Biochemist: Which surface does this minibinder cover on ribosomal RNA small subunit methyltransferase G from Parvibacter caecicola? Here are the sequences.

Target: MLELDKSDQLIDAYLAYILEANQRINLTRITDLDTAKILHVEDSLVPLQDIISAPEGLYGDMGTGGGFPGVPIAVKSGRKAVLIDSVKKKVNVVQEGVDSLGLSNQIDTYGGRIEELAKERKGAFAVLTARAVTQLVSLIELASPLLKIGGQLICYKAQTEQSEIDLALKVCPKVGMKLIKDYSTVLSDGNTLRRIFVFEKVSPAQLKLPRKIGAAQHNPLS

Starting binder: MIEEFLKLLKIIAEIWDELTPAEKRIVNYFLKKLGKASEEEFEKYLQLFDFILERFLERIKERRKQ

Predicted structure:
């Protein structure tokens, strides 16, 4: 259908914009369009049904980088989105691409730390994504104060040690989160493993969140 | 293919002064890719370039109405 074709074309156009920007700043090691469509676009869309099924409301992409998974998910889901990264140079590139493609009414950017955003926008998000940011235990702590009750965090991982999963599960009650999905797939290149963890915010956190900037990553809860 | 490419060049010339710096960079990117492309790659890049220019034209038309 023409509308589905336009969403795919918008995402491919955004990808081309990022590949151009990558020549000037190092956003990704991937320079080939066909490879980038798999490793950035297809990969981004693996949990699309989980995002569509999540509660209504604002979408956020934690550590969006070049705008992945943020832009493909926002375009395909139709959600209003905030793409979050602490590296302002990356945020500026993402914003330029969004503006150039006429997506500014739907997609905003935030150039700052997740902890700072959480103080400004406590409980504002219905769904969050995080790809290539940090370990699961840190992600659930960072996401918790941003999520409304019933909201969901979707984590993109590759090969993930059971000890990492176990630590996150131990910490979940402290931050008011619960693991509700854990599944894997291999991308169309036949070689790239994508594992998806979905956490739900089921209650208020048992401690004051966010903690000091950097604590979630450098001194995770246990 | 060449006829479609020449049409896009005409469009670019007509709207160049209304493109943002970011849009001009992406136009130049595609012109370089098309200049180096194999026959198969040429069609891929040309189709995407046409779509991108349509988006630029839509933005410019919307701005002109305001």
């Amino acid at each position: 259908m023409l509308e589905l074709d336009k969403s795919d074309q918008l995402i491919d156009a955004y990808l081309a914009y990022i590949l151009e920007a990558n020549q000037r700043i190092n956003l990704t090691r991937i320079t080939d369009l066909d490879t980038a469509k798999i490793l950035h676009v297809e990969d981004s869309l693996v949990p699309l049904q989980d995002i569509i099924s999540a509660p209504e409301g604002l979408y956020g992409d934690m550590g969006t980088g070049g705008g992945f998974p943020g832009v493909p998910i926002a375009v395909k889901s139709g959600r209003k989105a905030v793409l979050i990264d602490s590296v302002k140079k990356k945020v500026n590139v993402v914003q330029e691409g969004v503006d150039s493609l006429g997506l500014s009414n739907q997609i905003d950017t935030y150039g700052g730390r997740i902890e700072e955003l959480a103080k400004e926008r406590k409980g504002a998000f219905a769904v969050l994504t995080a790809r290539a940011v940090t370990q699961l235990v840190s992600l659930i702590e960072l996401a918790s104060p941003l999520l409304k009750i019933g909201g969901q965090l979707i984590c993109y991982k590759a090969q993930t040690e059971q000890s990492e999963i176990d630590l996150a599960l131990k910490v979940c009650p402290k931050v008011g989160m619960k693991l509700i999905k854990d599944y894997s797939t291999v991308l169309s290149d036949g070689n790239t493993l994508r594992r998806i963890f979905v956490f739900e915010k089921v209650s208020p956190a048992q401690l004051k969140l966010p903690r000091k900037i950097g604590a979630a990553q450098h001194n995770p809860l246990s | 293919m060449i006829e479609e490419f020449l049409k896009l060049l005409k469009i670019i010339a007509e709207i160049w002064d209304e493109l943002t710096p970011a849009e001009k960079r992406i136009v130049n990117y595609f012109l370089k890719k098309l200049g180096k492309a194999s026959e198969e790659e040429f069609e891929k890049y040309l189709q995407l370039f046409d779509f991108i220019l349509e988006r630029f034209l839509e933005r410019i038309k919307e701005r002109r109405k305001q």

Structural biologist: A mostly helical one. The binder's second and third helices lie across the target's Ala13, Ala16 and Tyr17, reaching Leu33 and Asp34 on one side and Glu96, Ser100 and Leu101 on another. Every structure and binding effect we discuss is computed, not measured. Each variant is built on the incumbent, the best design so far, and compared with it.

Biochemist: I'm tempted to drop the binder's Lys36 to Asn from the panel, since that lysine has no steady target contact. Would I miss a better binder?

Structural biologist: No, it's predicted to bind about the same, so the starting design stays. Asparagine finds no lasting partner either, which probably explains the indifference.

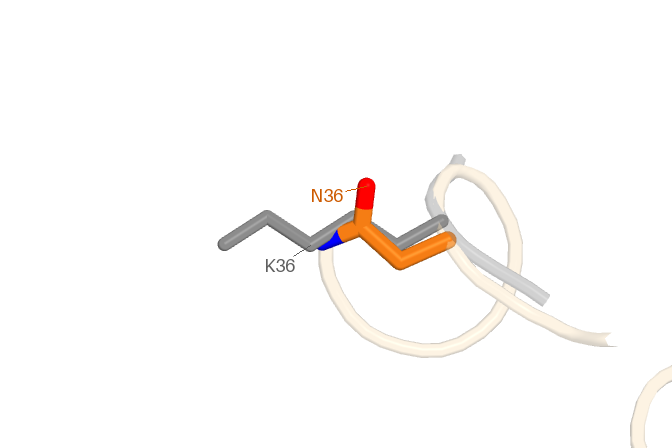
Lys36 to Asn, with no target residue near enough to draw; close-ups show the old side chain in gray, the new in orange and target residues in blue. Only one of the repeated predictions is pictured each time, with dashes for its possible hydrogen bonds; the text goes by what most predictions agree on, which may be fewer bonds.

Biochemist: Leu48, in the binder's third helix, rests on the target's Asp12 and Ala13. Is Leu48 to His neutral for binding?

Structural biologist: No, it's predicted to be severely detrimental, and we keep leucine. The complex can't be modelled reliably, so I have no new contacts to describe. Possibly a polar, rigid ring suits this spot poorly.

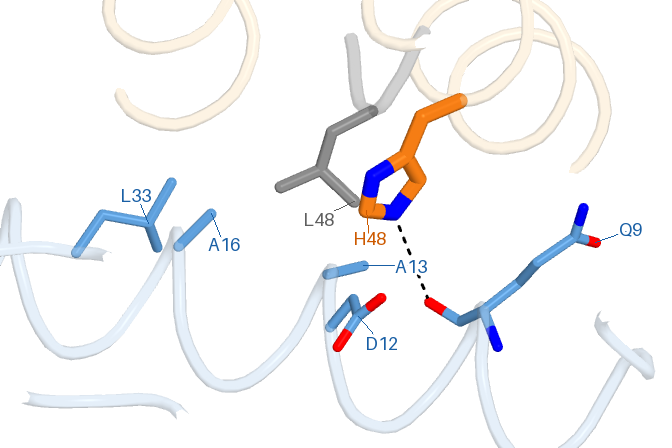
Leu48 to His, with the target's Asp12, Ala13, Ala16 and Leu33.

Biochemist: Would Tyr29 to Ser be a step backward? That second-helix tyrosine lies along the target's Leu19, Glu20 and Gln23.

Structural biologist: Yes, predicted binding worsens, and tyrosine stays. Serine reaches only Glu20. The binder's Glu23 settles against the target's Ser100, but that apparently can't replace the surface a broad ring covers.

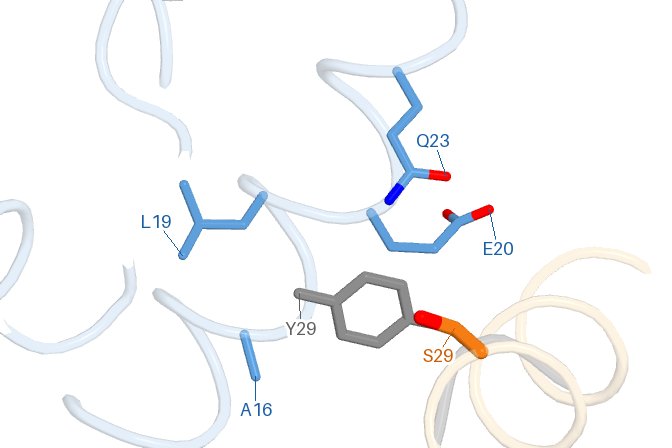
Tyr29 to Ser, beside the target's Leu19, Glu20 and Gln23.

Biochemist: The binder's Ile26, one turn earlier, meets the target's Tyr17 and Glu20. After Ile26 to Leu, does it bind more or less avidly?

Structural biologist: More avidly, the prediction says, making this the incumbent. Leucine keeps Tyr17 and lets go of Glu20, so added contacts don't explain it. Leucine branches farther from the backbone and favors helices more, either of which might help.

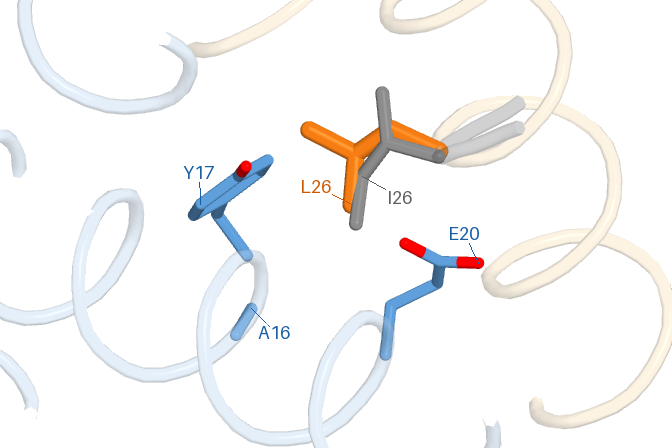
Ile26 to Leu, near the target's Ala16, Tyr17 and Glu20.

Biochemist: The binder's Lys44, in the third helix, forms a salt bridge with the target's Asp34. Would dropping Lys44 to Arg cost me a better binder?

Structural biologist: No, computed binding is about the same, and lysine remains. Arginine makes the same bridge, so either positive side chain seems to serve.

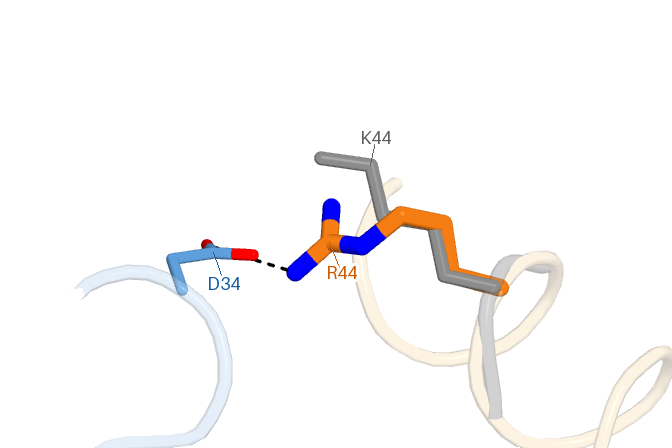
Lys44 to Arg, opposite the target's Asp34.

Biochemist: Arg59, late in that helix, has no lasting hold on the target. Is Arg59 to Val a neutral change?

Structural biologist: No, it's predicted to be beneficial, and we carry it forward. Valine only grazes the target from Asp99 to Gly102. However, the binder's Arg55 now leans on Leu101 and adds a hydrogen bond to the Gly102 backbone. Perhaps a small, uncharged neighbor lets this end of the helix settle.

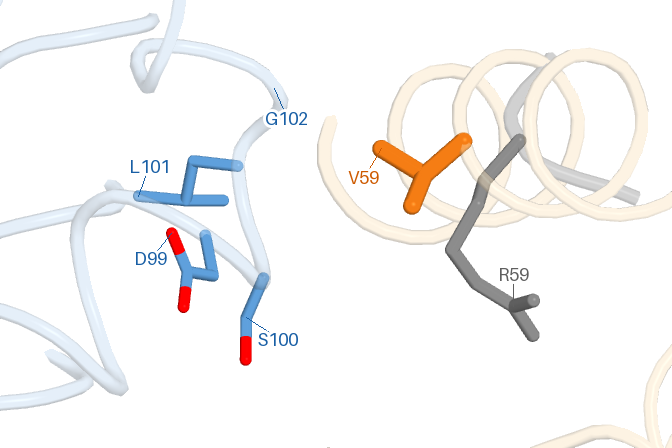
Arg59 to Val, with the target's Asp99, Ser100, Leu101 and Gly102.

Biochemist: Would Glu23 to Thr with Arg55 to His set us back? The binder's Glu23 brushes the target's Ser100, while Arg55 lies on Leu10 and Leu101 and hydrogen-bonds to the backbone of Leu101 and Gly102.

Structural biologist: Yes, modelled binding worsens sharply, so neither is kept. Threonine still skims Ser100, and histidine retains everything except the Gly102 bond. The binder's Leu26 gains the target's Ala16, while its Phe51 loses Ala13. Those modest shifts don't explain so large a fall, and I can't separate the two changes.

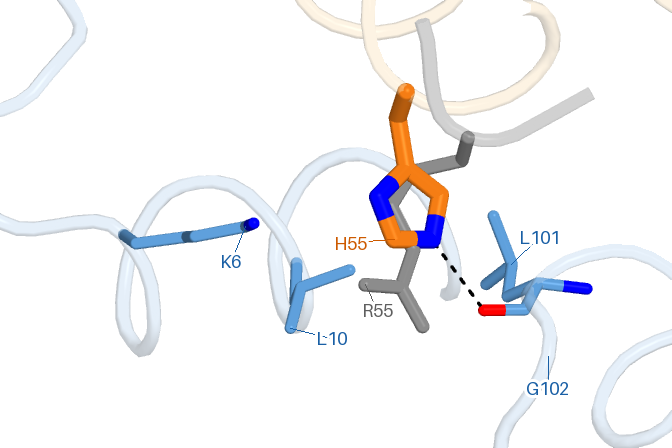
Arg55 to His, one of the paired changes, with the target's Leu10, Leu101 and Gly102.

Biochemist: The binder's Leu26 sits against the target's Tyr17. Is binding more or less avid after Leu26 to Phe?

Structural biologist: Less avid, by prediction, so leucine stays. Phenylalanine touches Ala16 as well as Tyr17, but touching more needn't mean fitting better. The ring may be too bulky or stiff here.

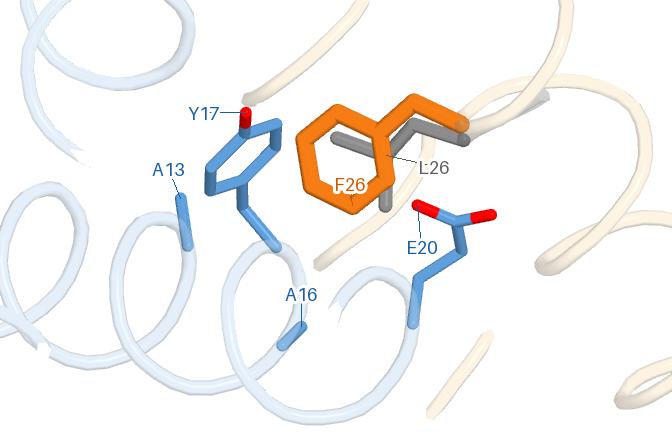
Leu26 to Phe, among the target's Ala13, Ala16, Tyr17 and Glu20.

Biochemist: Suppose I drop Leu48 to Tyr with Arg55 to Tyr. The leucine covers the target's Asp12 and Ala13, and the arginine spans Leu10, Leu101 and Gly102. Am I missing a better binder?

Structural biologist: No, drop it; predicted binding declines steeply, and no dependable arrangement of the complex emerges. That echoes histidine at 48, so I suspect rings fit badly there, though Tyr55 could also be responsible.

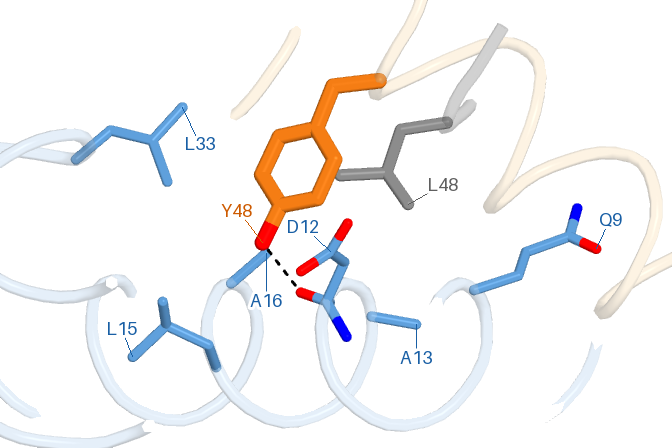
Leu48 to Tyr, one of the paired changes, near the target's Asp12, Ala13, Ala16 and Leu33.

Biochemist: Ala22, in the binder's second helix, nestles against the target's Glu96. Is Ala22 to Lys neutral?

Structural biologist: No, it's computed to be highly detrimental, and alanine stays. Lysine touches Glu96 without forming a salt bridge, and the binder's Arg25 loses its own bridge to that glutamate. A new hydrogen bond from the binder's Glu23 to the target's Ser100 doesn't compensate. The long side chain probably crowds out an existing charge pair.

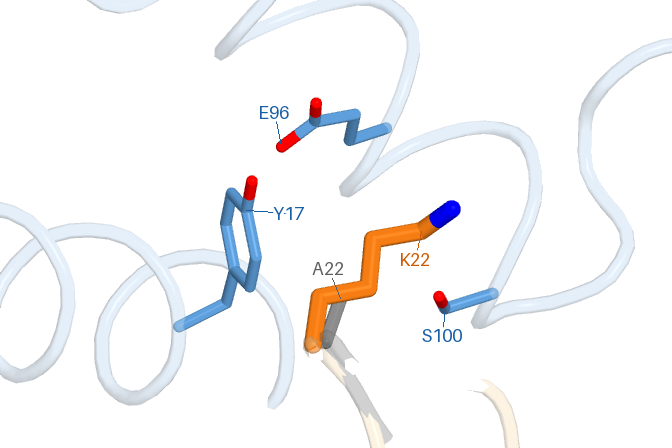
Ala22 to Lys, with the target's Tyr17, Glu96 and Ser100.

Biochemist: Would Leu8 to Ala plus Ile52 to Val be a step backward? Leu8, in the binder's first helix, has no regular target partner; Ile52, in the third, touches the target's Ala13.

Structural biologist: No, a predicted step forward, and both enter the incumbent. Ala8 stays clear of the target and Val52 still meets Ala13, so the contacts offer no explanation. Smaller side chains might ease packing, but neither change can claim the credit alone.

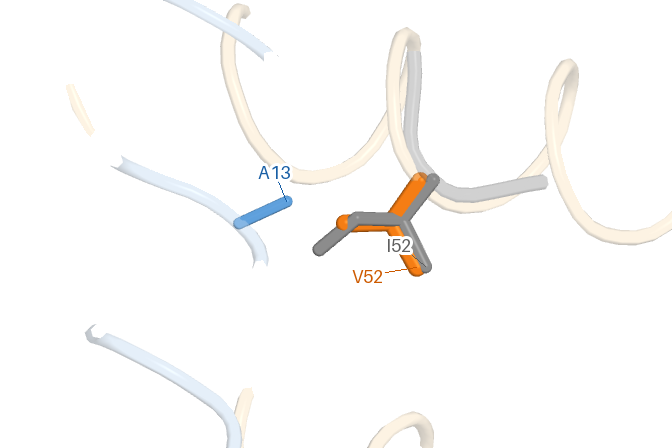
Ile52 to Val, one of the paired changes, facing the target's Ala13.

Biochemist: In this incumbent, the binder's Glu23 rests on the target's Ser100. After Glu23 to Gln, is binding more or less avid?

Structural biologist: More avid in the model, so glutamine is adopted. It keeps the contact and hydrogen-bonds to the Ser100 backbone. An amide can donate to a backbone carbonyl, which a charged carboxylate can't, and that may be the advantage. Elsewhere, the binder's Glu58 gains a salt bridge with the target's Lys6, while its Phe56 eases off Ser100.

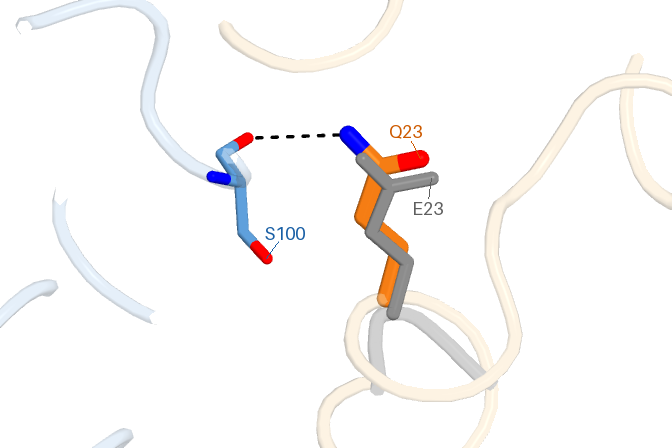
Glu23 to Gln, beside the target's Ser100.

Biochemist: I might drop Glu43 to Lys with Arg55 to Val. The binder's Glu43 has no steady target contact; Arg55 holds Leu10, Leu101 and Gly102, close to the like-charged Lys6. Would I miss an improvement?

Structural biologist: No, predicted binding is about level, and the incumbent stands. Lys43 finds no partner. Val55 keeps only Leu101, and the binder's Glu58 loses its bridge to Lys6. Relief from charge repulsion may offset those losses, though Lys43 could contribute.

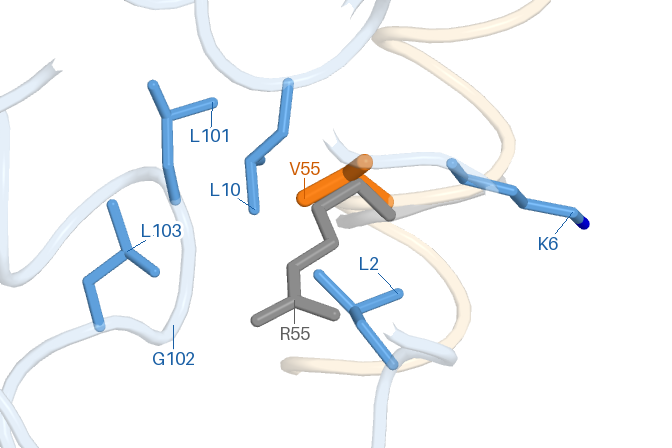
Arg55 to Val, one of the paired changes, with the target's Lys6, Leu10, Leu101 and Gly102.

Biochemist: Is Phe51 to Ile neutral? That third-helix ring spreads over the target's Lys6, Gln9, Leu10 and Ala13.

Structural biologist: Yes, neutral by prediction, so phenylalanine remains. Isoleucine reaches only Gln9, but other contacts shift. The binder's Leu48 trades Ala13 for Ala16 and Leu33, and its Leu26 picks up Glu20 as Arg25 loses it. That repacking may make up the difference.

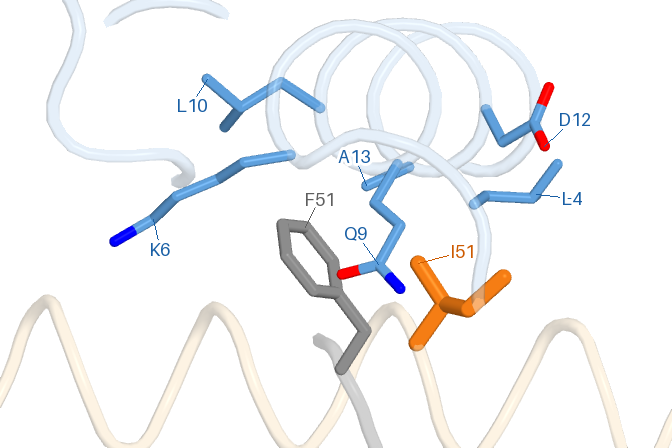
Phe51 to Ile, with the target's Lys6, Gln9, Leu10 and Ala13.

Biochemist: Would Tyr29 to Arg with Arg55 to Leu be a step backward? The tyrosine covers the target's Leu19, Glu20 and Gln23; the arginine still spans Leu10, Leu101 and Gly102.

Structural biologist: Yes, a large one in the prediction, and both are discarded. Arg29 lies on Tyr17 and Glu20 and forms salt bridges with Glu20 and Glu96, while Leu55 keeps only Leu101. The binder's Arg25 comes off Glu20, and its Leu26 off Ala16. As with serine, leaving Leu19 and Gln23 may be costly, despite the new bridges, but Leu55 could share the blame.

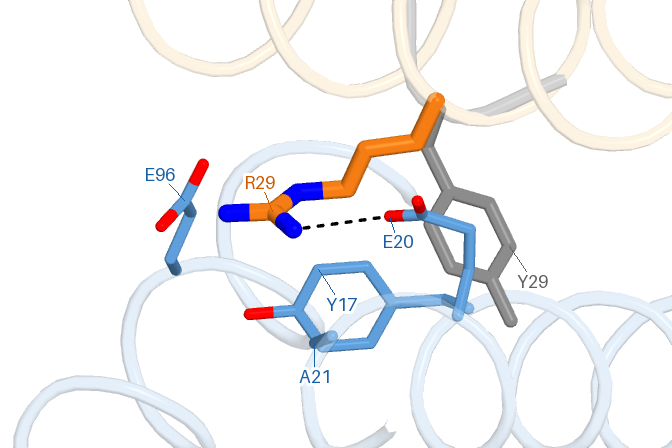
Tyr29 to Arg, one of the paired changes, with the old binder laid onto the new pose near the target's Tyr17, Glu20 and Glu96.

Biochemist: The binder's Phe56 now only skims the target's Ser100 and Leu101. More or less avid after Phe56 to Leu?

Structural biologist: Apparently neither; modelled binding looks unchanged, and we keep phenylalanine. Leucine just brushes Ser100. The binder's Tyr29 gains Ala16, its Leu48 loses Ala13, and its Glu58 parts from Lys6. The ring probably contributes little at this edge.

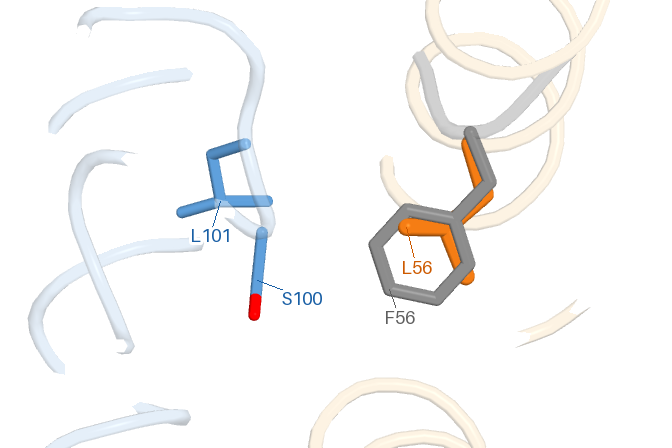
Phe56 to Leu, near the target's Ser100 and Leu101.

Biochemist: What about Arg55 to Val alone, replacing the residue that lies on the target's Leu10 and hydrogen-bonds to Leu101 and Gly102? Would dropping it mean missing a better binder?

Structural biologist: No, it's expected to bind about the same, so arginine stays. Again valine touches only Leu101, and the binder's Glu58 loses its bridge to the target's Lys6. Arginine's hydrogen bonds thus seem dispensable, perhaps because its charge near Lys6 offsets them. Losing one is therefore unlikely to explain the earlier histidine and threonine result.

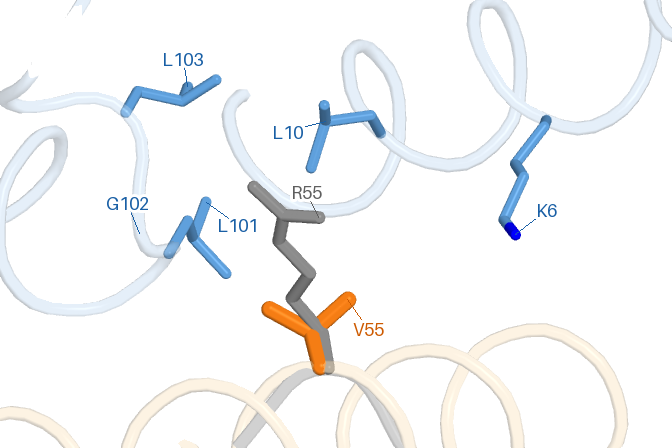
Arg55 to Val alone, with the target's Lys6, Leu10, Leu101 and Gly102.

Biochemist: The binder's Leu26 currently touches the target's Ala16 and Tyr17. Is Leu26 to Arg neutral?

Structural biologist: No, it's predicted to be very detrimental, and leucine stays. Arginine keeps Tyr17, loses Ala16 and makes no salt bridge with nearby Glu20. An unpaired charge on a nonpolar patch is the likely cost.

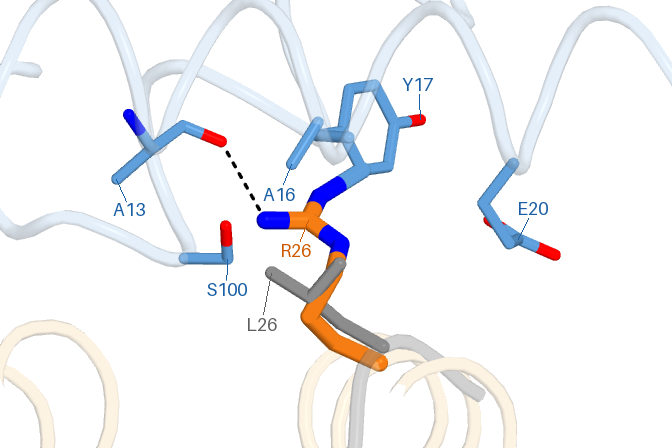
Leu26 to Arg, among the target's Ala16, Tyr17 and Glu20.

Biochemist: Which design comes out best overall?

Structural biologist: The one carrying Leu8 to Ala, Glu23 to Gln, Ile26 to Leu, Ile52 to Val and Arg59 to Val. It's predicted to bind far better than the start, with a confidently modelled interface.

Final binder: MIEEFLKALKIIAEIWDELTPAQKRLVNYFLKKLGKASEEEFEKYLQLFDFVLERFLEVIKERRKQ

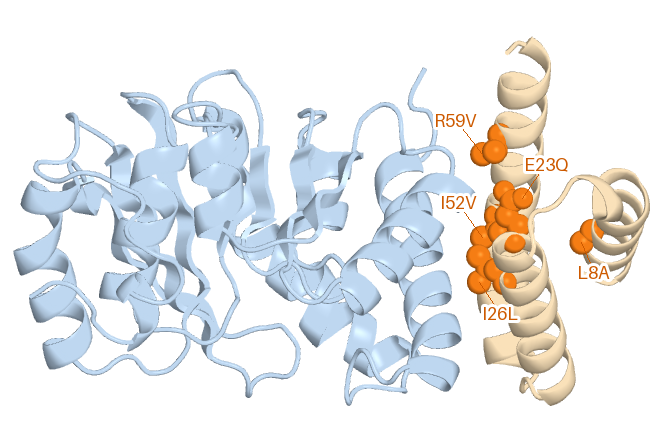
The whole final complex, with the target in pale blue, the binder in pale orange and side chains that differ from the start as orange spheres.

Biochemist: So what does this target want from a binder?

Structural biologist: The predictions favor medium-sized aliphatic side chains over the target's Ala13, Ala16 and Tyr17: leucine at binder positions 26 and 48, with valine at 52, though that arrives only alongside Ala8. Around them, they favor tyrosine at 29 to cover Leu19, Glu20 and Gln23, and a small residue at 22, leaving Arg25 free to pair with Glu96. Near the target's Ser100 and the following loop, they prefer a neutral hydrogen-bond donor at 23 and a compact, uncharged residue at 59.

There is latitude at binder positions 51, 55 and 56, which accept isoleucine, valine and leucine respectively, and either lysine or arginine at 44 pairs with the target's Asp34. The predictions argue against rings at 26 or 48, shrinking 29 to serine, and long positive side chains at 22 or 26, even with a target glutamate close by.